# Reshaping an antibody Fv against a Paracoccaceae antitoxin domain

The target is an antitoxin Xre/MbcA/ParS-like toxin-binding domain-containing protein from Paracoccaceae.

Target sequence: MDQLIAEIEVYTAARGISPQNLLRKVINAPWGQWQKWKDGTSSPTMIIADKLRDFMVANPAVETPEDAT

Starting Fv, numbered sequentially along each chain: VH: EVQLVESGAEVKKPGASVKVSCKASGYTFTDDGIHWVRQAPGQRLEWMGWIVPQNGVTKYSQKFQDRVTITRDTSASTAYMELSSLRSEDTAIYYCARERDDFDSDDSSLDRFTIYYWGQGTLVTVSS VL: QSALTQPASVSGSPGQSITISCTGTSSLMGKRYSISWFQQHPGKAPKLMLYDVSKRPSGVSSRFSGSKSGNTASLTISGLQAEDEADYYCSSSRRMVGSVFGGGTKLTVL

All structures and binding outcomes here are computed, not measured.

## 1. What does VH S105T with VL R95I do?

Predicted affinity falls sharply. In the baseline, the best design so far, VL Arg95 hydrogen-bonds to the backbone of target Gly16 and rests against Gly16 and Ile17, while VH Ser105 only grazes target Lys25. Isoleucine cannot make that side-chain bond, which may matter, but the mutant has no reliable pose to inspect.

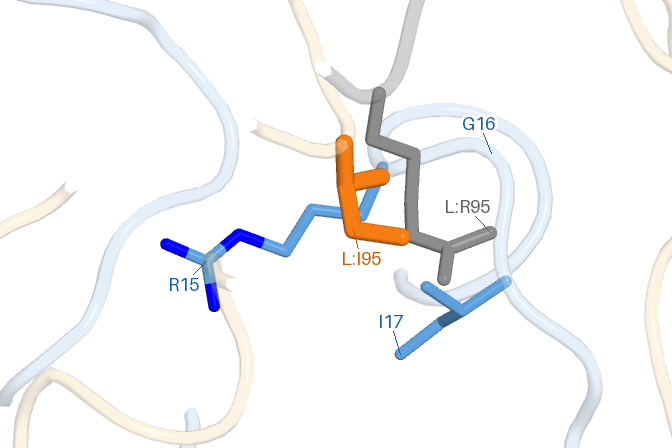
VL R95I near target Arg15, Gly16 and Ile17, with the old side chain gray, the new one orange and the target's residues blue. The close-ups each come from a single predicted structure, whose polar contacts are dashed; only those that persist from model to model count as bonds in the text.

## 2. How does VH D107L with VL R32K/R95K fare?

It lowers predicted affinity. VH Leu107 gains packing on target Lys25 and Phe55, and VL residue 32 moves its salt bridge from target Glu66 to Asp67. However, VL Lys95 loses the bond to target Gly16, and VH Asp101 loses its salt bridge with target Arg24. These losses may outweigh the new packing.

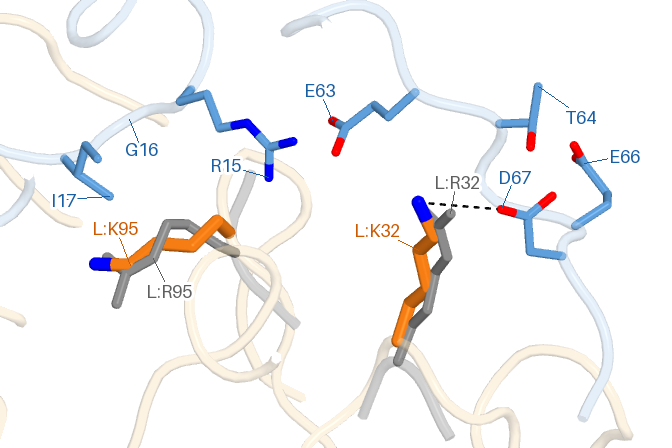
VL R95K/R32K near target Gly16, Ile17, Glu66 and Asp67.

## 3. What follows from VH F103Y with VL R94K?

Predicted affinity falls. VH Tyr103 hydrogen-bonds to target Asn21 and lies against Arg24, but gives up phenylalanine's packing on Ile17 and Lys25. VL Lys94 forms a salt bridge with target Glu63, yet VH Asp111 also ends up near that glutamate, and repulsion could offset the gain.

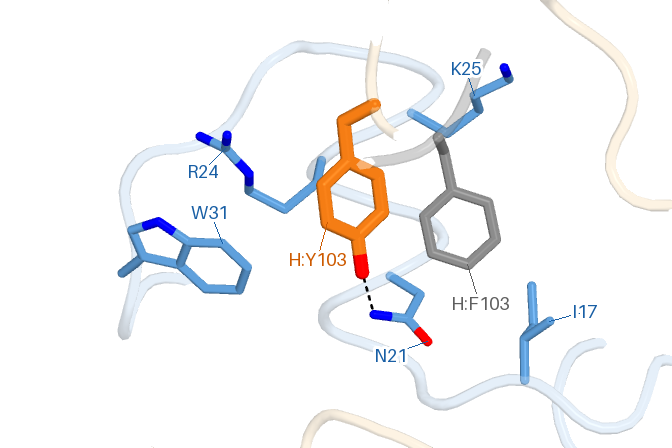
VH F103Y near target Ile17, Asn21, Arg24 and Lys25.

## 4. What about VH D107A/L110V?

Here predicted affinity drops. In the baseline, VH Leu110 sits against target Arg15 and Phe55, whereas VH Asp107 merely brushes target Asn59. The shorter valine may not reach leucine's partners, though the mutant's placement is too uncertain to tell.

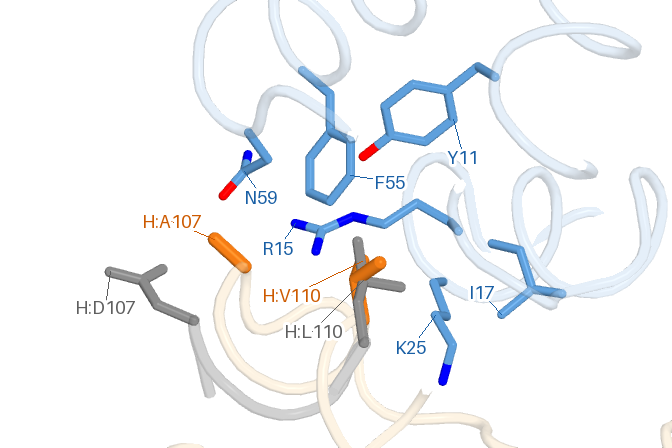
VH L110V/D107A near target Arg15, Phe55 and Asn59.

## 5. How does VH D32K/L110W compare?

Predicted affinity falls steeply, and no dependable pose emerges. VH Asp32 had hydrogen-bonded to target Asn21, and lysine reverses its charge. Tryptophan may also be too bulky for leucine's place beside target Phe55. Either substitution could be responsible.

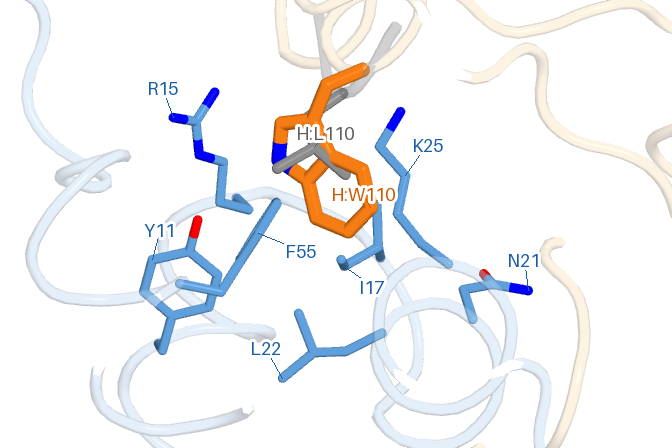
VH L110W near target Arg15, Ile17, Leu22 and Phe55.

## 6. What comes of VH D107V with VL R95Y?

The result is a large fall in predicted affinity, with the binding mode unresolved. All three mutants replacing VL Arg95 have lost ground, suggesting that its long, hydrogen-bonding side chain suits the target's Gly16 loop. Each carries other substitutions, however.

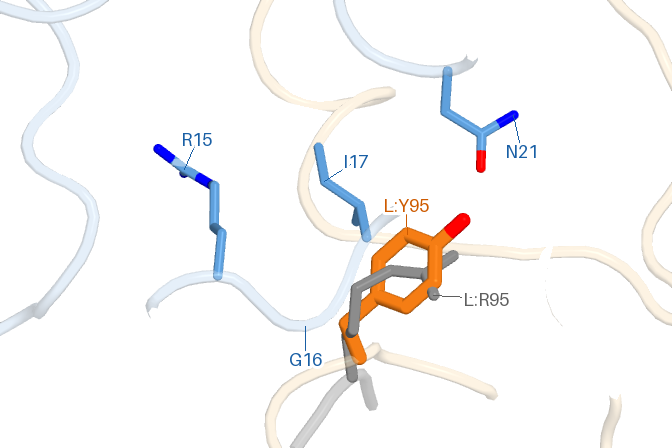
VL R95Y near target Arg15, Gly16 and Ile17.

## 7. What does VH Y27F/D107N change?

Predicted affinity declines, although neither new residue makes steady contact with the target. VH Asp104 loses its backbone bond to target Lys25, and VH Asp111 approaches the like-charged target Glu63. The effect may be indirect, through the shape of CDR-H3.

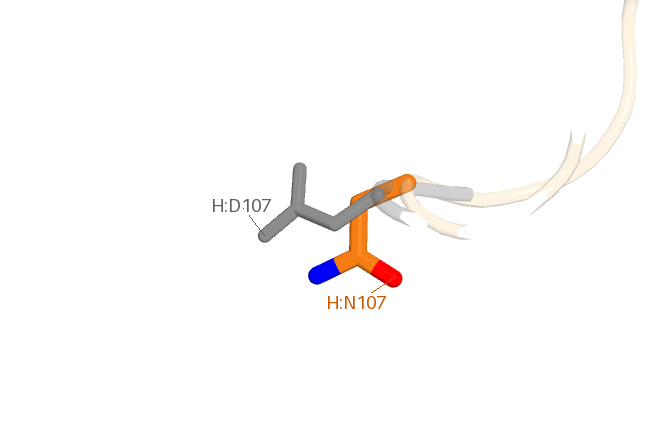
VH D107N, with no target residue close enough to draw.

## 8. What happens with VH N55I/S108L?

Predicted affinity rises, and this mutant becomes the baseline. VH Asn55 had only skimmed the target, whereas isoleucine nestles against its Thr12, Ala13 and Pro19, a patch suited to nonpolar side chains. Nearby, VH Val52 and Gln54 gain contact with target Ser18. VH Leu108 has no steady contact, so CDR-H2 seems the likelier source of the gain.

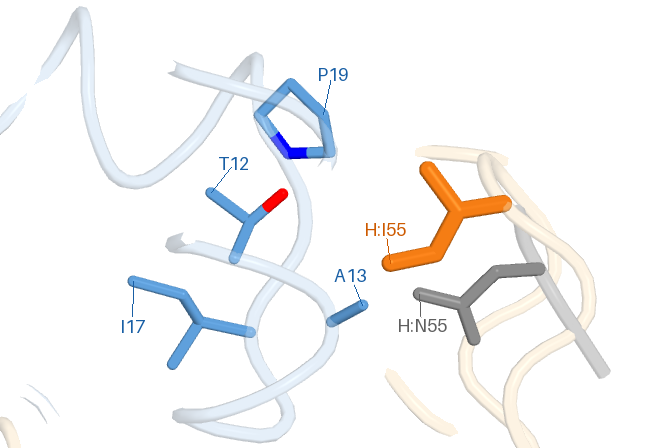
VH N55I near target Thr12, Ala13, Ile17 and Pro19.

## 9. Where does VH V52N/Q54Y/L110F lead?

Predicted affinity holds about level, so the baseline stays. VH Asn52 bonds to the backbone of target Ile17, VH Tyr54 bonds to target Glu9 and Trp34, and VH Phe110 adds target Ile17 and Leu22 to leucine's contacts. But the pose shifts and VH Ile55 leaves target Thr12 and Pro19, perhaps cancelling those gains.

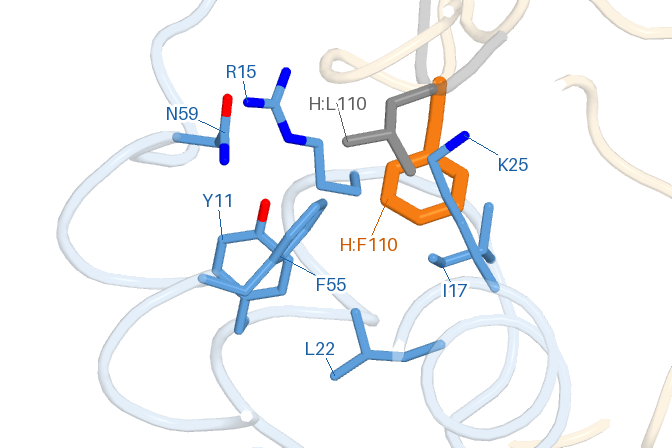
VH L110F near target Arg15, Ile17, Leu22, Lys25 and Phe55.

## 10. What does VH F103Q with VL K31Y bring?

It brings a fall in predicted affinity. VH Phe103 had rested on target Asn21 and Lys25, and VL Lys31 had lightly touched target Glu66. Neither replacement holds a contact, and losing the ring's packing is a plausible cost.

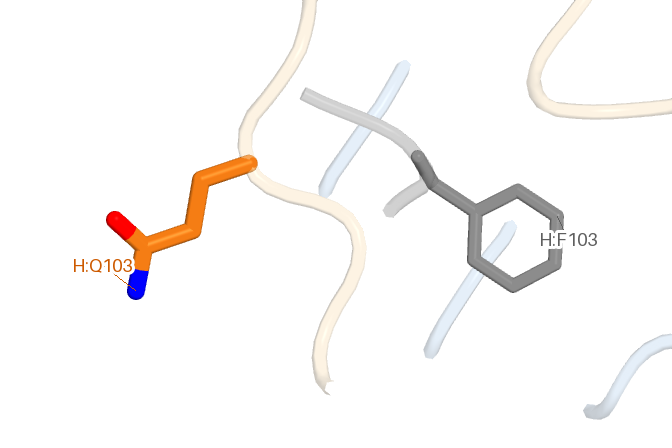
VH F103Q, with the old binder laid onto the new pose and no target residue close enough to draw.

## 11. How does VH D32F/V52N/L110F turn out?

Predicted affinity rises, giving a new baseline. VH Phe32 trades a hydrogen bond with target Asn21 for packing on Trp31. VH Phe110 lies among target Ile17, Leu22, Lys25 and Phe55, a largely hydrophobic patch, while VH Asn52 makes little contact. As the pose shifts, VH Asp102 gains a salt bridge with target Lys25, though VH Gln54 loses several contacts. V52N and L110F also appeared in mutant 9 without a net gain, so Phe32 may be important to this combination.

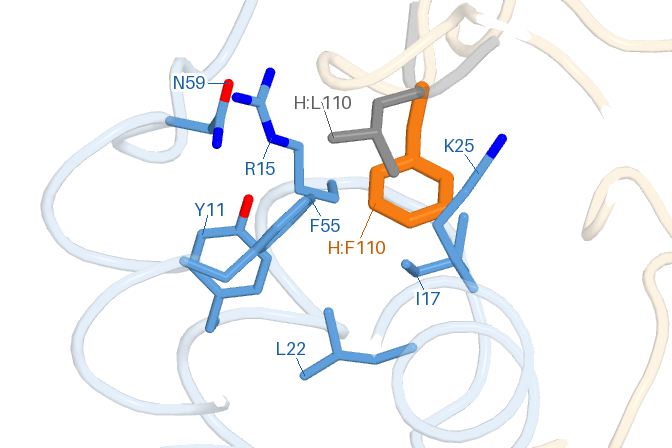
VH L110F near target Ile17, Leu22, Lys25 and Phe55.

## 12. What is the effect of VH D31S/D101Y/F103I?

Predicted affinity plunges, leaving no trustworthy pose. In the baseline, VH Asp31 and Asp101 both touch target Trp31, Asp101 pairs with target Arg24, and VH Phe103 leans on that arginine. Disturbing this whole cluster, including its salt bridge, probably costs too much.

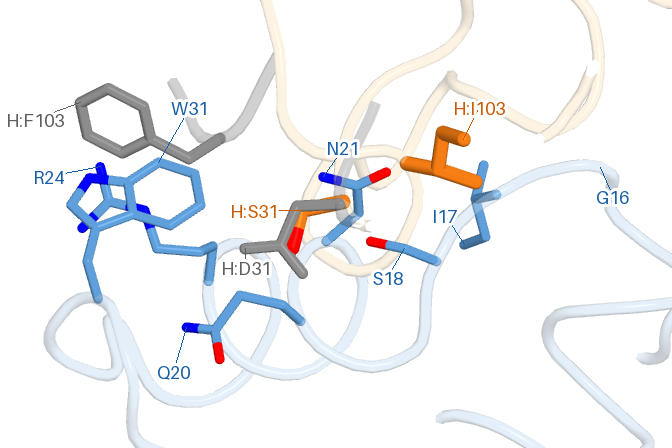
VH D31S/F103I near target Ser18, Asn21, Arg24 and Trp31, with the mutant laid onto the earlier design's pose.

## 13. And VH D31E/I55V/F110L?

Predicted affinity falls a long way, and the complex cannot be placed with confidence. Glutamate lengthens VH residue 31, whose backbone bonds to target Ser18 and Asn21. The other substitutions shrink side chains that met target Ala13 and the Phe55 patch. These changes sound conservative, but together they may spoil the fit.

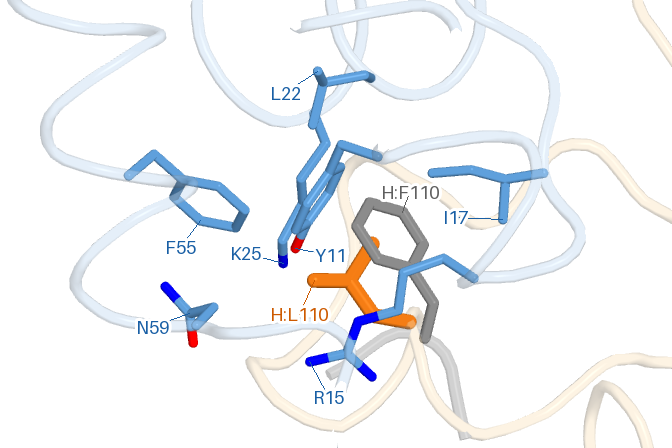
VH F110L near target Ile17, Leu22, Lys25 and Phe55.

## 14. What results from VH Q54Y/I55N?

Predicted affinity rises, and both substitutions enter the baseline. VH Gln54 had packed only on target Pro19. Tyrosine spans target Glu9, Pro19 and Trp34 and hydrogen-bonds to Glu9 and Trp34, while VH Asn52 gains a bond to the backbone of target Ile17. Restoring VH Asn55 sacrifices little, since isoleucine now packed only on target Ala13. Q54Y also appeared in mutant 9, so its value seems to depend on its surroundings.

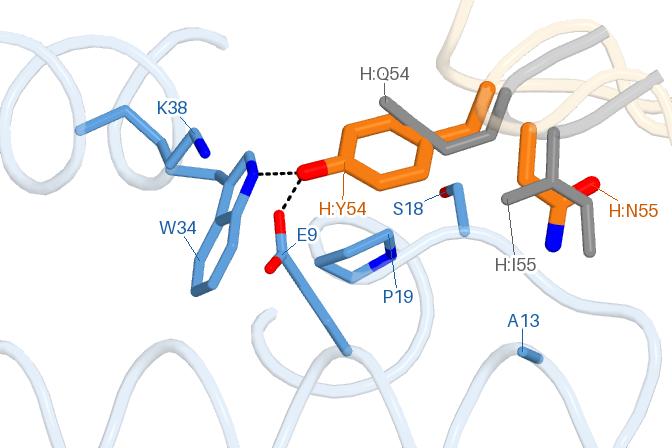
VH Q54Y/I55N near target Glu9, Ala13, Pro19 and Trp34.

## 15. How does VH Y54D/F110L perform?

Predicted affinity drops sharply. VH Asp54 keeps only target Pro19, and its charge is a poor match for nearby Glu9. VH Leu110 picks up target Arg15 but lets go of Ile17 and Leu22. Elsewhere, two bonds to target Lys25 disappear, and regained bonds to Arg15 and Gly16 apparently cannot compensate.

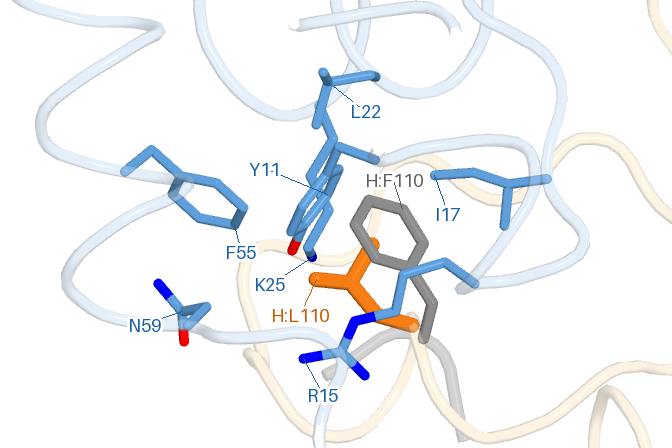
VH F110L near target Arg15, Ile17, Leu22 and Phe55.

## 16. What does VH Y54K/D102N/F110D yield?

It yields a steep fall in predicted affinity and no convincing pose. The substitutions remove two well-packed rings and neutralize the salt-bridge partner of target Lys25. Aspartate would probably also be costly to bury against target Ile17, Leu22 and Phe55.

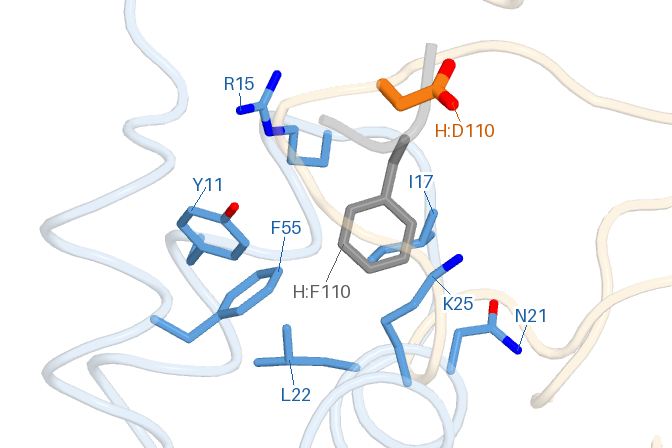
VH F110D near target Ile17, Leu22 and Phe55, with the mutant laid onto the earlier design's pose.

## 17. Where does VH F103H/S109A leave things?

Predicted affinity is essentially unchanged, and the baseline stays. VH His103 keeps a ring against target Arg24 and adds a hydrogen bond to it. VH residue 109 bonds to target Arg15 through its backbone, which alanine does just as serine did.

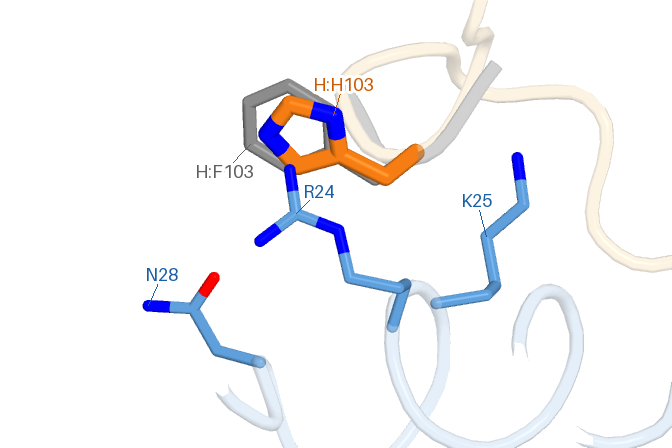
VH F103H near target Arg24, Lys25 and Asn28.

## 18. What happens with VH N55K and VL M96I?

Predicted affinity falls heavily. VL Met96 had lain along target Arg15 and Gly16, contacts that the shorter, branched isoleucine loses. VH Lys55 only grazes target Glu9, forming no salt bridge. The lost packing is a candidate cause, though the contacts hardly explain so large a fall.

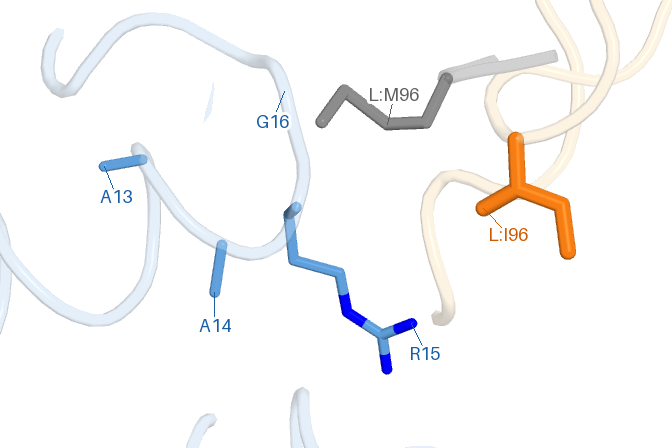
VL M96I near target Arg15 and Gly16.

## Which design comes out best?

Mutant 14 does, carrying VH D32F/V52N/Q54Y/S108L/L110F with VL unchanged. Its predicted affinity is far above that of the start, and its interface is modelled with confidence.

Final sequence: VH: EVQLVESGAEVKKPGASVKVSCKASGYTFTDFGIHWVRQAPGQRLEWMGWINPYNGVTKYSQKFQDRVTITRDTSASTAYMELSSLRSEDTAIYYCARERDDFDSDDLSFDRFTIYYWGQGTLVTVSS VL: QSALTQPASVSGSPGQSITISCTGTSSLMGKRYSISWFQQHPGKAPKLMLYDVSKRPSGVSSRFSGSKSGNTASLTISGLQAEDEADYYCSSSRRMVGSVFGGGTKLTVL

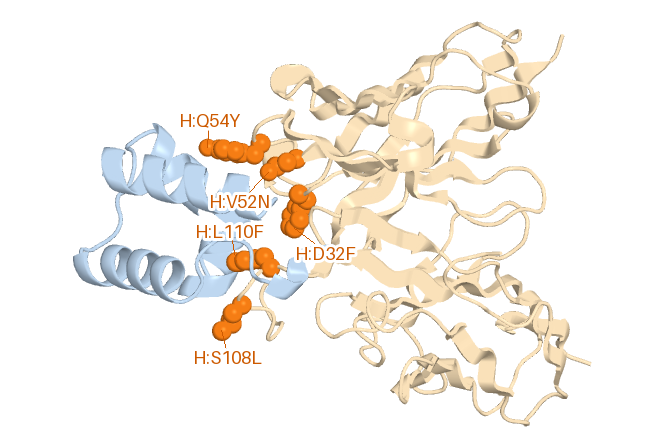
The whole final complex, with the target pale blue, the binder pale orange and side chains that differ from the start as orange spheres.

## What does this target want from a binder?

The predictions favor three aromatic side chains used together: VH Phe110 against target Ile17, Leu22, Lys25 and Phe55, VH Phe32 against target Trp31, and VH Tyr54 bonding to target Glu9 and Trp34. VH Leu108 adds nonpolar packing on target Phe55.

They also favor acidic VH Asp101 and Asp102 opposite target Arg24 and Lys25, VH Asp31 beside target Ser18 and Asn21, and a ring at VH 103. The target's Arg15 to Ile17 stretch suits long VL Arg95 and Met96, with VH Asn52 bonding to its backbone.

The predictions argue against charge at VH 54, anything but phenylalanine at VH 110 in the final design, replacing VL Arg95, and bringing acidic residues near target Glu63. Because every mutant combines substitutions, these preferences remain inferences.